Side-chain recognition between a minibinder and an elongation factor P-like protein

A protein surface that sets nonpolar groups beside acidic ones poses a double problem: a partner must cover the former while allowing for charges that are costly to remove from water. The elongation factor P-like protein of Gammaproteobacteria presented such a surface, built from strands and loops, to a helical minibinder of 66 residues.

Target sequence: MPKASELKKGHVVEINGTLYVVQKIDVHSPSSRGAQTLYKVRFNQVPHGGKYEETFIGTDMIKQASLERRLVSYLYREDDLLTFMDQEDYSQYSLNEATITDEIDFISDGMTGILVLLVDGNPIGIELPNTVVMDVVECMPGMQSASATGRTKPAKCSNGYELQVPEYTKEGDKIKVNTETGKFISRA

Starting binder sequence: SDAQRVINKLDFIRDALAEIEKLARRIARDGDTPQSRRDARLINQLLQIIIEFLKIITKLIRRMMQ

Structure prediction before any mutation:
């Protein structure tokens, strides 16, 4: 079991039966004699949850879970369960839609570049690439000449995701989308 | 569309079967090795996915026929 002083951003820990990912660590080294270094750790609850914060001394023992990231592709969805294929050994990992609410809007058939997070061999979530290429299947025709600069219009992608795109975008276009903000980046 | 999803899954199945054939030939050529045991596991995983895709394709086709 690692000590609190050994925690790093991205570590997965178990506290009172709940899993957390380390997001930020603030270290306070008081100058007072006898005062111990304090580790103020900010967590996000896994797989979805609010922020959690706890302060430790460096020698506090914290149960770390075994975290593995595996490169996967999206295979299919059955009701609220999404199934992914490991790109090395073709193992299948399934995640409930509720577990991946923030990511599901950017997933499309056959999408690659996805990382599945395994804790002790169990899938608990995914990480998307920072950008994804999406196919525009619906949008209004835009004016070919420069319309008002900065004007956008709604578009619908092949997976059902809707976003604002520049007026020059047309049906059939491939676009890059930021997976953190959900916003248009560029033509692909 | 349901038809496009069927085509995509059939394309995956075709590619997966080609990979299975390649792995099976390697096993037959090399005999029992650590690589051949890995190849057999890969074949099994691909076959499981193919079976699931065939179930999905059947459901999609039935929906299209309504």
């Amino acid at each position: 079991m690692p000590k609190a002083s050994e925690l790093k951003k991205g570590h997965v820990v178990e506290i009172n039966g709940t899993l957390y990912v380390v997001q930020k660590i603030d270290v306070h080294s008081p100058s007072s004699r006898g005062a111990q270094t304090l580790y103020k750790v900010r967590f996000n609850q896994v797989p979805h949850g609010g922020k959690y914060e706890e302060t430790f001394i460096g020698t506090d023992m914290i149960k770390q879970a075994s975290l593995e990231r595996r490169l996967v592709s999206y295979l299919y969805r059955e009701d609220d369960l999404l199934t992914f294929m490991d790109q090395e050994d073709y193992s299948q990992y399934s995640l409930n839609e509720a577990t991946i609410t923030d990511e599901i809007d950017f997933i499309s058939d056959g999408m690659t570049g996805i990382l599945v997070l395994l804790v002790d061999g169990n899938p608990i979530g995914i990480e998307l690439p920072n950008t994804v290429v999406m196919d525009v299947v619906e949008c209004m025709p835009g004016m070919q000449s420069a319309s008002a600069t900065g004007r956008t219009k709604p578009a619908k992608c092949s997976n059902g995701y809707e976003l604002q795109v520049p007026e020059y975008t047309k049906e059939g276009d491939k676009i890059k989308v930021n997976t953190e903000t959900g916003k248009f980046i560029s033509r692909a | 569309s349901d038809a496009q999803r069927v085509i995509n899954k059939l394309d995956f199945i075709r590619d997966a079967l080609a990979e299975i054939e390649k792995l099976a030939r390697r096993i037959a050529r090399d005999g029992d090795t650590p690589q051949s045991r890995r190849d057999a596991r890969l074949i099994n995983q691909l076959l499981q996915i193919i079976i699931e895709f065939l179930k999905i394709i059947t459901k999609l086709i039935r929906r299209m026929m309504q």

All structures and outcomes described here were predicted computationally, and none was tested by experiment.

At the start, the binder's second helix lay across the target's strands. Its Ile49 met target Leu75, Met85 and Gln92, Phe53 met Leu75 and Tyr76, and Glu52 and Ile56 rested on Tyr76. Binder Leu42, Gln45 and Leu46 gathered around target Tyr90, while Lys59 paired with target Glu78. From the first helix, Phe12 reached target Leu75 and Met85, and Arg5 paired with target Asp109. Each trial was made from, and compared with, the best design so far, called the parent.

Trial 1 combined Arg5→His, Leu42→Asp and Ile49→His, and the variant ranked far worse. It could not be placed reliably on the target, so its contacts were unknown. The mutations shortened the partner of target Asp109, put a carboxylate where leucine had touched target Asp89, and set a polar ring opposite target Leu75 and Met85. Any of these could have contributed.

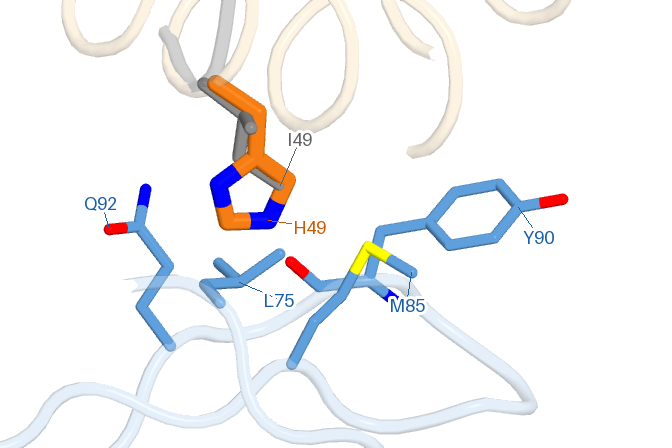
Ile49→His laid onto the parent's pose, with the old side chain gray, the new one orange, and target Leu75, Met85, Tyr90 and Gln92 blue. Here and below, any dashes link polar atoms that lie close in one sampled model; the discussion ignores those that don't recur across predictions.

Trial 2, with Glu19→Lys and Phe53→Tyr, was predicted to bind much worse. Glu19 had only grazed target Tyr90, whereas Phe53 had lain against target Leu75 and Tyr76. One mutation reversed a charge and the other added a hydroxyl, but no dependable complex emerged, and the contacts did not explain the loss.

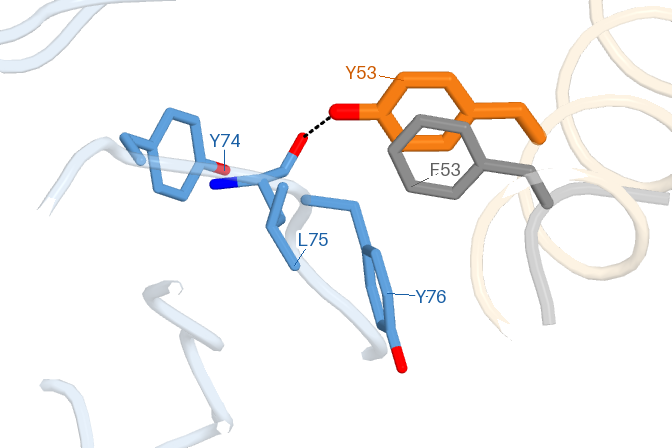
Phe53→Tyr beside target Tyr74, Leu75 and Tyr76.

In trial 3, Arg5→Tyr and Gln45→Ile were together expected to reduce affinity. Tyrosine could not reproduce the salt bridge to target Asp109, and isoleucine replaced an amide beside target Tyr90 with a branched hydrocarbon. Losing either polar group may have mattered, although the variant's binding mode was uncertain.

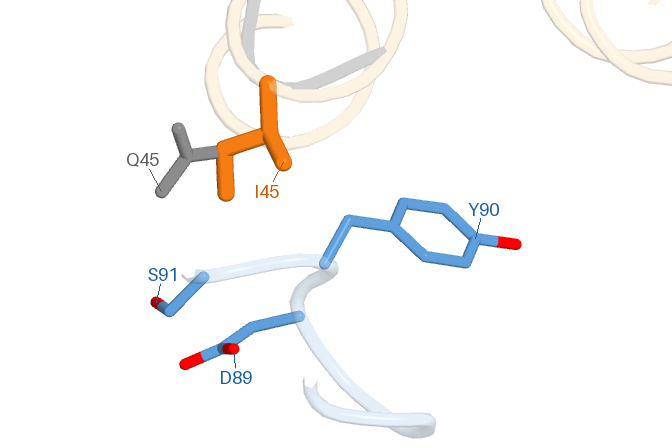
Gln45→Ile laid onto the parent's pose, near target Asp89, Tyr90 and Ser91.

Trial 4 introduced Glu19→Leu, Leu46→Ile and Glu52→Val, and ranked far worse. Leu46 had leaned on target Tyr90 and Glu52 on target Tyr76, but the new contacts could not be assigned. Isoleucine and valine branch close to the backbone and generally suit helices less well, which may have outweighed the removal of a negative charge near target Glu78.

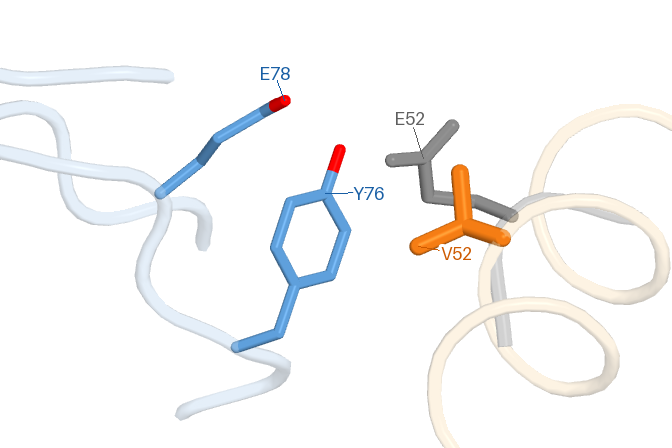
Glu52→Val with target Tyr76 and Glu78.

The mutations of trial 5, Leu42→Val, Glu52→Phe and Phe53→Val, were expected to hurt greatly. No trustworthy arrangement was found for the complex. Valine at 53 may have been too short to cover target Leu75 as the ring had, but the simultaneous changes facing target Tyr90 and Tyr76 prevented singling it out.

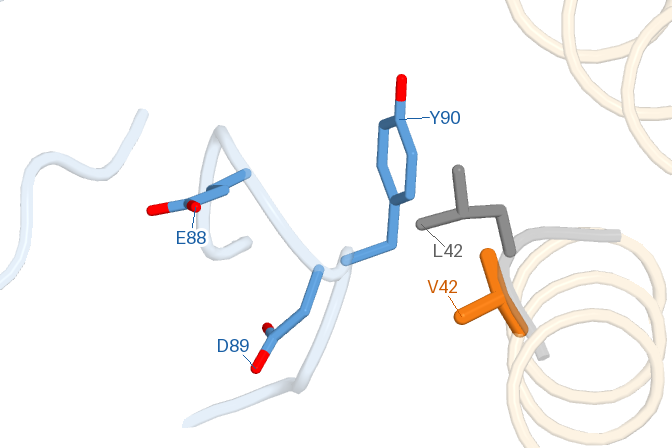
Leu42→Val with target Glu88, Asp89 and Tyr90.

Trial 6 paired Gln45→Leu with Phe53→Tyr and was predicted to bind far worse. The side chain beside target Tyr90 lost its amide, and the ring beside target Leu75 gained a hydroxyl. With the binder's position unresolved, their effects could not be separated, and the starting design remained the parent.

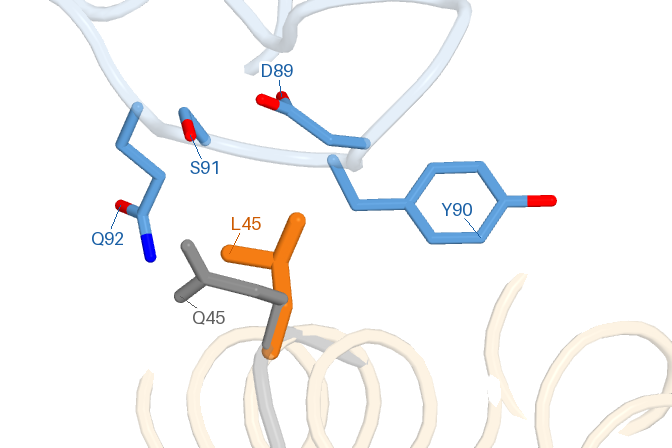
Gln45→Leu laid onto the parent's pose, near target Asp89, Tyr90, Ser91 and Gln92.

Trial 7 combined Glu19→Lys, Ile49→Val and Glu52→Lys, and the variant ranked better. Glu52 had held its negative charge close to target Glu78. Lys52 kept the contact with target Tyr76 and formed a salt bridge to Glu78, as befits a hydrocarbon chain tipped with a positive charge. Lys19 still only brushed target Tyr90, and the smaller Val49 kept target Leu75 but lost Met85 and Gln92. Turning repulsion into attraction was the likeliest source of the gain, though it was not tested alone. All three mutations were carried forward.

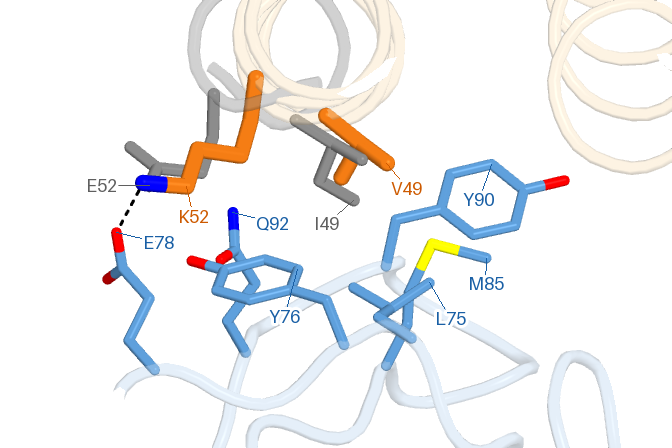
Ile49→Val and Glu52→Lys among target Leu75, Tyr76, Glu78, Met85, Tyr90 and Gln92.

In trial 8, Phe12→Met and Arg38→Met were expected to reduce affinity sharply. The binder shifted on the target, and Met12 touched target Leu75 and Gly110 where the ring had spanned Leu75 and Met85. Arg38 had made glancing contact with target Glu88 and Asp89, while Met38 had no steady partner. Both the rigid ring and the positive charge near the acidic loop may have helped to orient the parent.

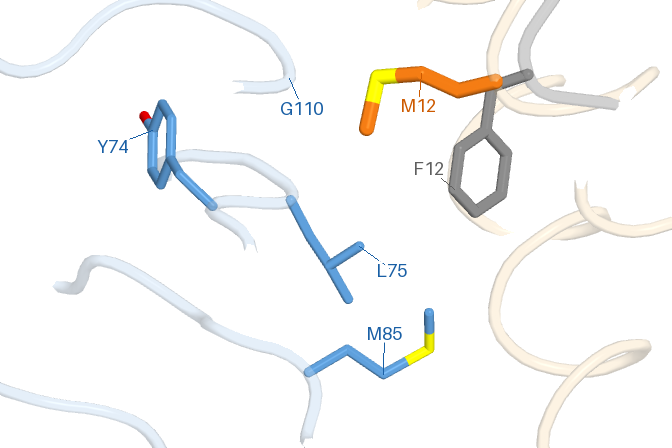
Phe12→Met with target Tyr74, Leu75, Met85 and Gly110.

Trial 9 brought together Leu42→Met, Gln45→Met and Phe53→Leu, and ranked much worse. In the parent, residues 42 and 45 had met target Tyr90, and Phe53 had met target Leu75. The loss of the amide at 45 or of the ring at 53 was a plausible cause, but the modelled complex was too uncertain to tell.

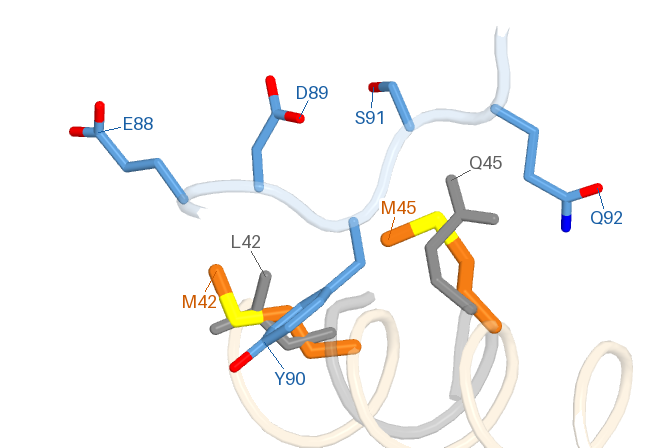
Gln45→Met and Leu42→Met beside target Glu88, Asp89, Tyr90, Ser91 and Gln92.

With Phe12→Met, Gln48→His and Val49→Gln, the variant of trial 10 was predicted to bind far worse. It had no well-defined place on the target. Gln48 had scarcely reached target Gln92, so suspicion fell more on positions 12 and 49, which had both covered target Leu75. One lost its ring, and the other acquired an amide that a leucine side chain cannot satisfy with hydrogen bonds.

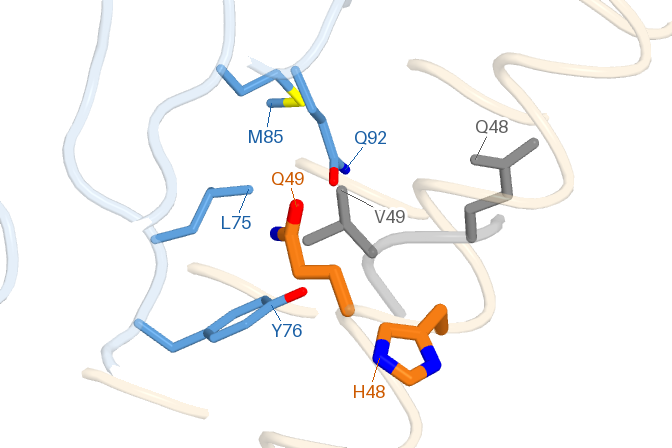
Val49→Gln and Gln48→His near target Leu75, Tyr76, Met85 and Gln92.

Trial 11 joined Val49→Gln to Lys52→Ile, a pair expected to hurt severely. Although the new contacts were unresolved, the chemistry suggested a mismatch at each position. A polar amide replaced the hydrocarbon facing target Leu75, and a hydrocarbon replaced the charge paired with target Glu78.

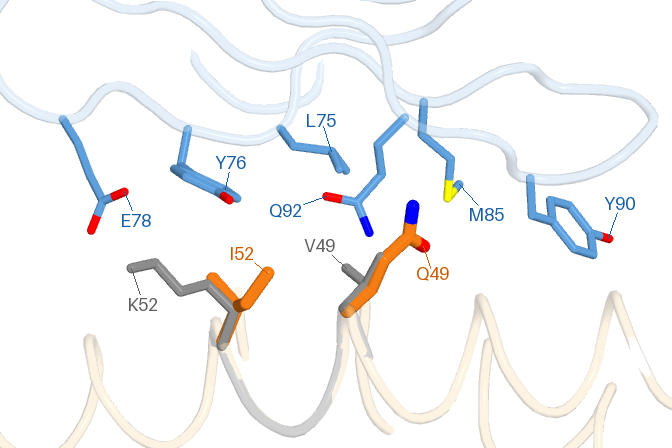
Val49→Gln and Lys52→Ile laid onto the parent's pose, with target Leu75, Tyr76, Glu78, Met85, Tyr90 and Gln92.

Trial 12, with Leu42→Phe and Lys52→His, ranked far worse. Phe42 touched target Asp89 and Tyr90 as leucine had, and His52 stayed against target Tyr76 but offered Glu78 a hydrogen bond in place of the salt bridge. Histidine is mostly uncharged at neutral pH, so weaker attraction was one possible cause and the bulk of Phe42 another. The modest change in contacts did not fully explain so large a loss.

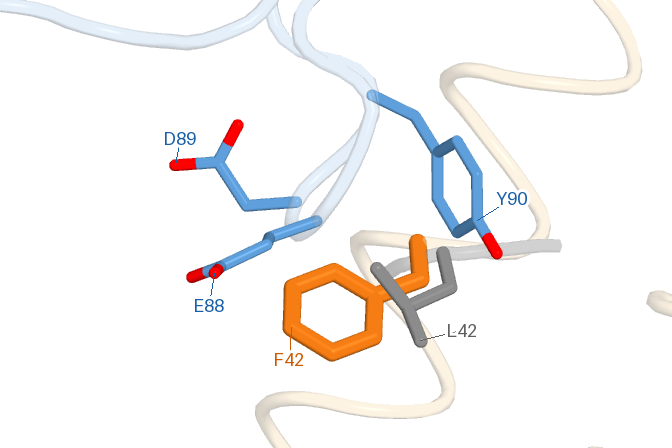
Leu42→Phe with target Glu88, Asp89 and Tyr90.

In trial 13, Leu42→Val and Gln45→Asn were expected to enhance affinity. Val42 retained the contacts with target Asp89 and Tyr90. Asn45 remained against Tyr90 and added a hydrogen bond to the backbone of Asp89, suggesting that the shorter side chain placed its amide more suitably. Elsewhere, binder Lys19 settled against target Tyr90 and Val49 reached Met85, while Phe12 left target Leu75 and Lys52 lost its close packing with Glu78 but kept the salt bridge. The gain belonged to the pair, and both mutations entered the parent. Valine was thus acceptable at 42 in this setting, despite trial 5.

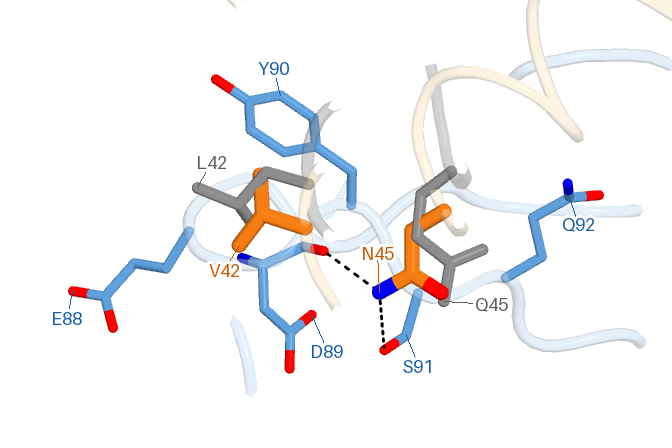
Gln45→Asn and Leu42→Val beside target Glu88, Asp89, Tyr90, Ser91 and Gln92.

Trial 14 introduced Val49→Lys and Lys52→Asn, and was predicted to bind much worse. In this parent, Val49 sat among target Leu75, Met85 and Gln92, where a lysine would probably have had to bury its charge. Asparagine at 52 could not maintain the salt bridge to target Glu78. Both explanations rested on the parent's structure, since the variant's placement was unreliable.

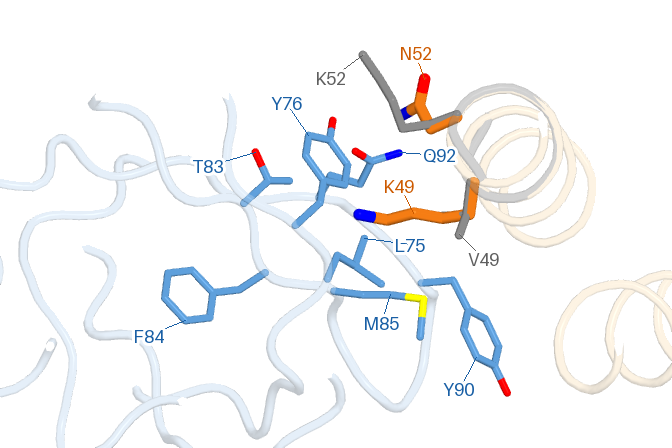
Val49→Lys and Lys52→Asn laid onto the parent's pose, with target residues including Leu75, Tyr76, Met85 and Gln92.

The mutations of trial 15, Val42→Met and Val49→Ile, were expected to help. Each larger side chain kept its predecessor's partners on the target: Asp89 and Tyr90 for Met42, and Leu75, Met85 and Gln92 for Ile49, the residue present at the start. Binder Phe12 also regained target Leu75, and Lys52 again lay closely against Glu78. Fuller nonpolar packing probably accounted for the gain, though the share of each mutation was unknown. Both were carried forward.

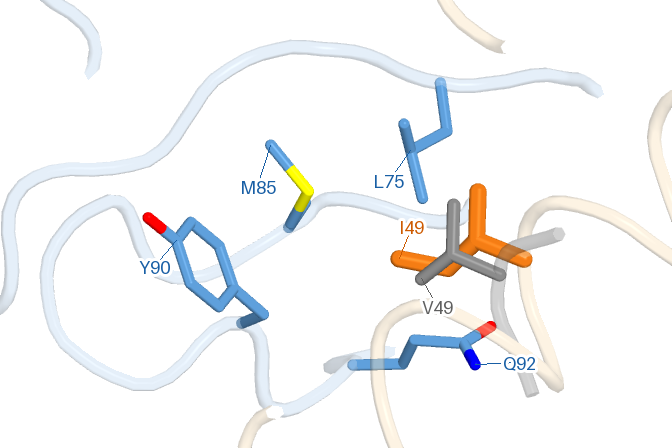
Val49→Ile among target Leu75, Met85, Tyr90 and Gln92.

Trial 16 combined Arg14→Glu, Asp30→Asn and Phe53→Tyr, and ranked about the same, so the parent was retained. Positions 14 and 30 had no lasting contact with the target before or after. Tyr53 kept the contact with target Leu75, hydrogen-bonded to its backbone and reached Tyr76. The new bond may only have repaid the cost of taking the hydroxyl out of water. This result also cautioned against blaming tyrosine alone for trials 2 and 6.

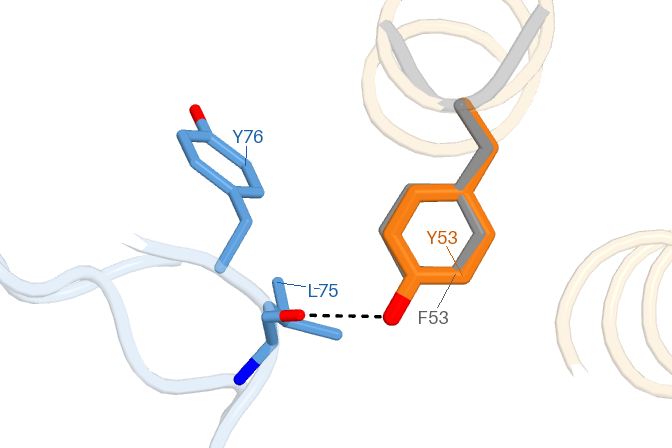
Phe53→Tyr with target Leu75 and Tyr76.

The best design overall was that of trial 15. It ranked far better than the start, had a confidently predicted interface, and carried the net mutations Glu19→Lys, Leu42→Met, Gln45→Asn and Glu52→Lys.

Final binder sequence: SDAQRVINKLDFIRDALAKIEKLARRIARDGDTPQSRRDARMINNLLQIIIKFLKIITKLIRRMMQ

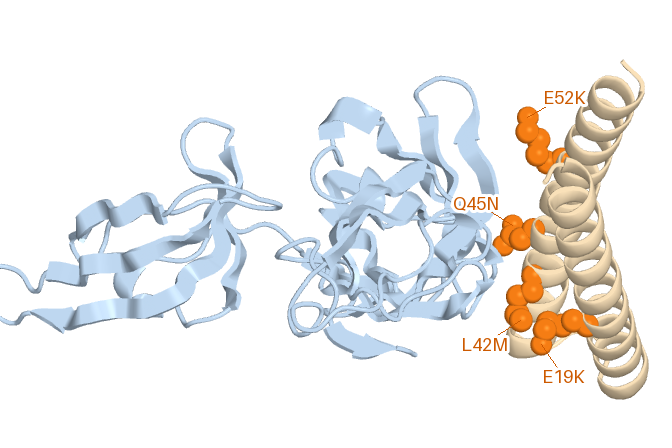
The final complex, with the target pale blue, the binder pale orange, and side chains that differ from the start as orange spheres.

The predictions favored a binder that covered target Leu75 and Met85 with nonpolar side chains: phenylalanine at 12 and isoleucine or valine at 49, supported by an aromatic ring at 53 against Leu75. Around target Tyr90 they favored methionine or an aliphatic residue at 42, leucine at 46, and asparagine at 45 to reach the backbone of target Asp89, with binder Lys19 alongside. The acidic border was best met by positive charge, with binder Lys52 pairing with target Glu78 while joining Ile56 against target Tyr76, and binder Arg5 and Lys9 pairing with target Asp109. Because mutations always came in groups, the features to avoid were inferred from combinations. The predictions disfavored variants with a polar or charged residue at 49, a hydrophobic one at 45, no ring at 12 or 53, or no positive charge at 5 or 52.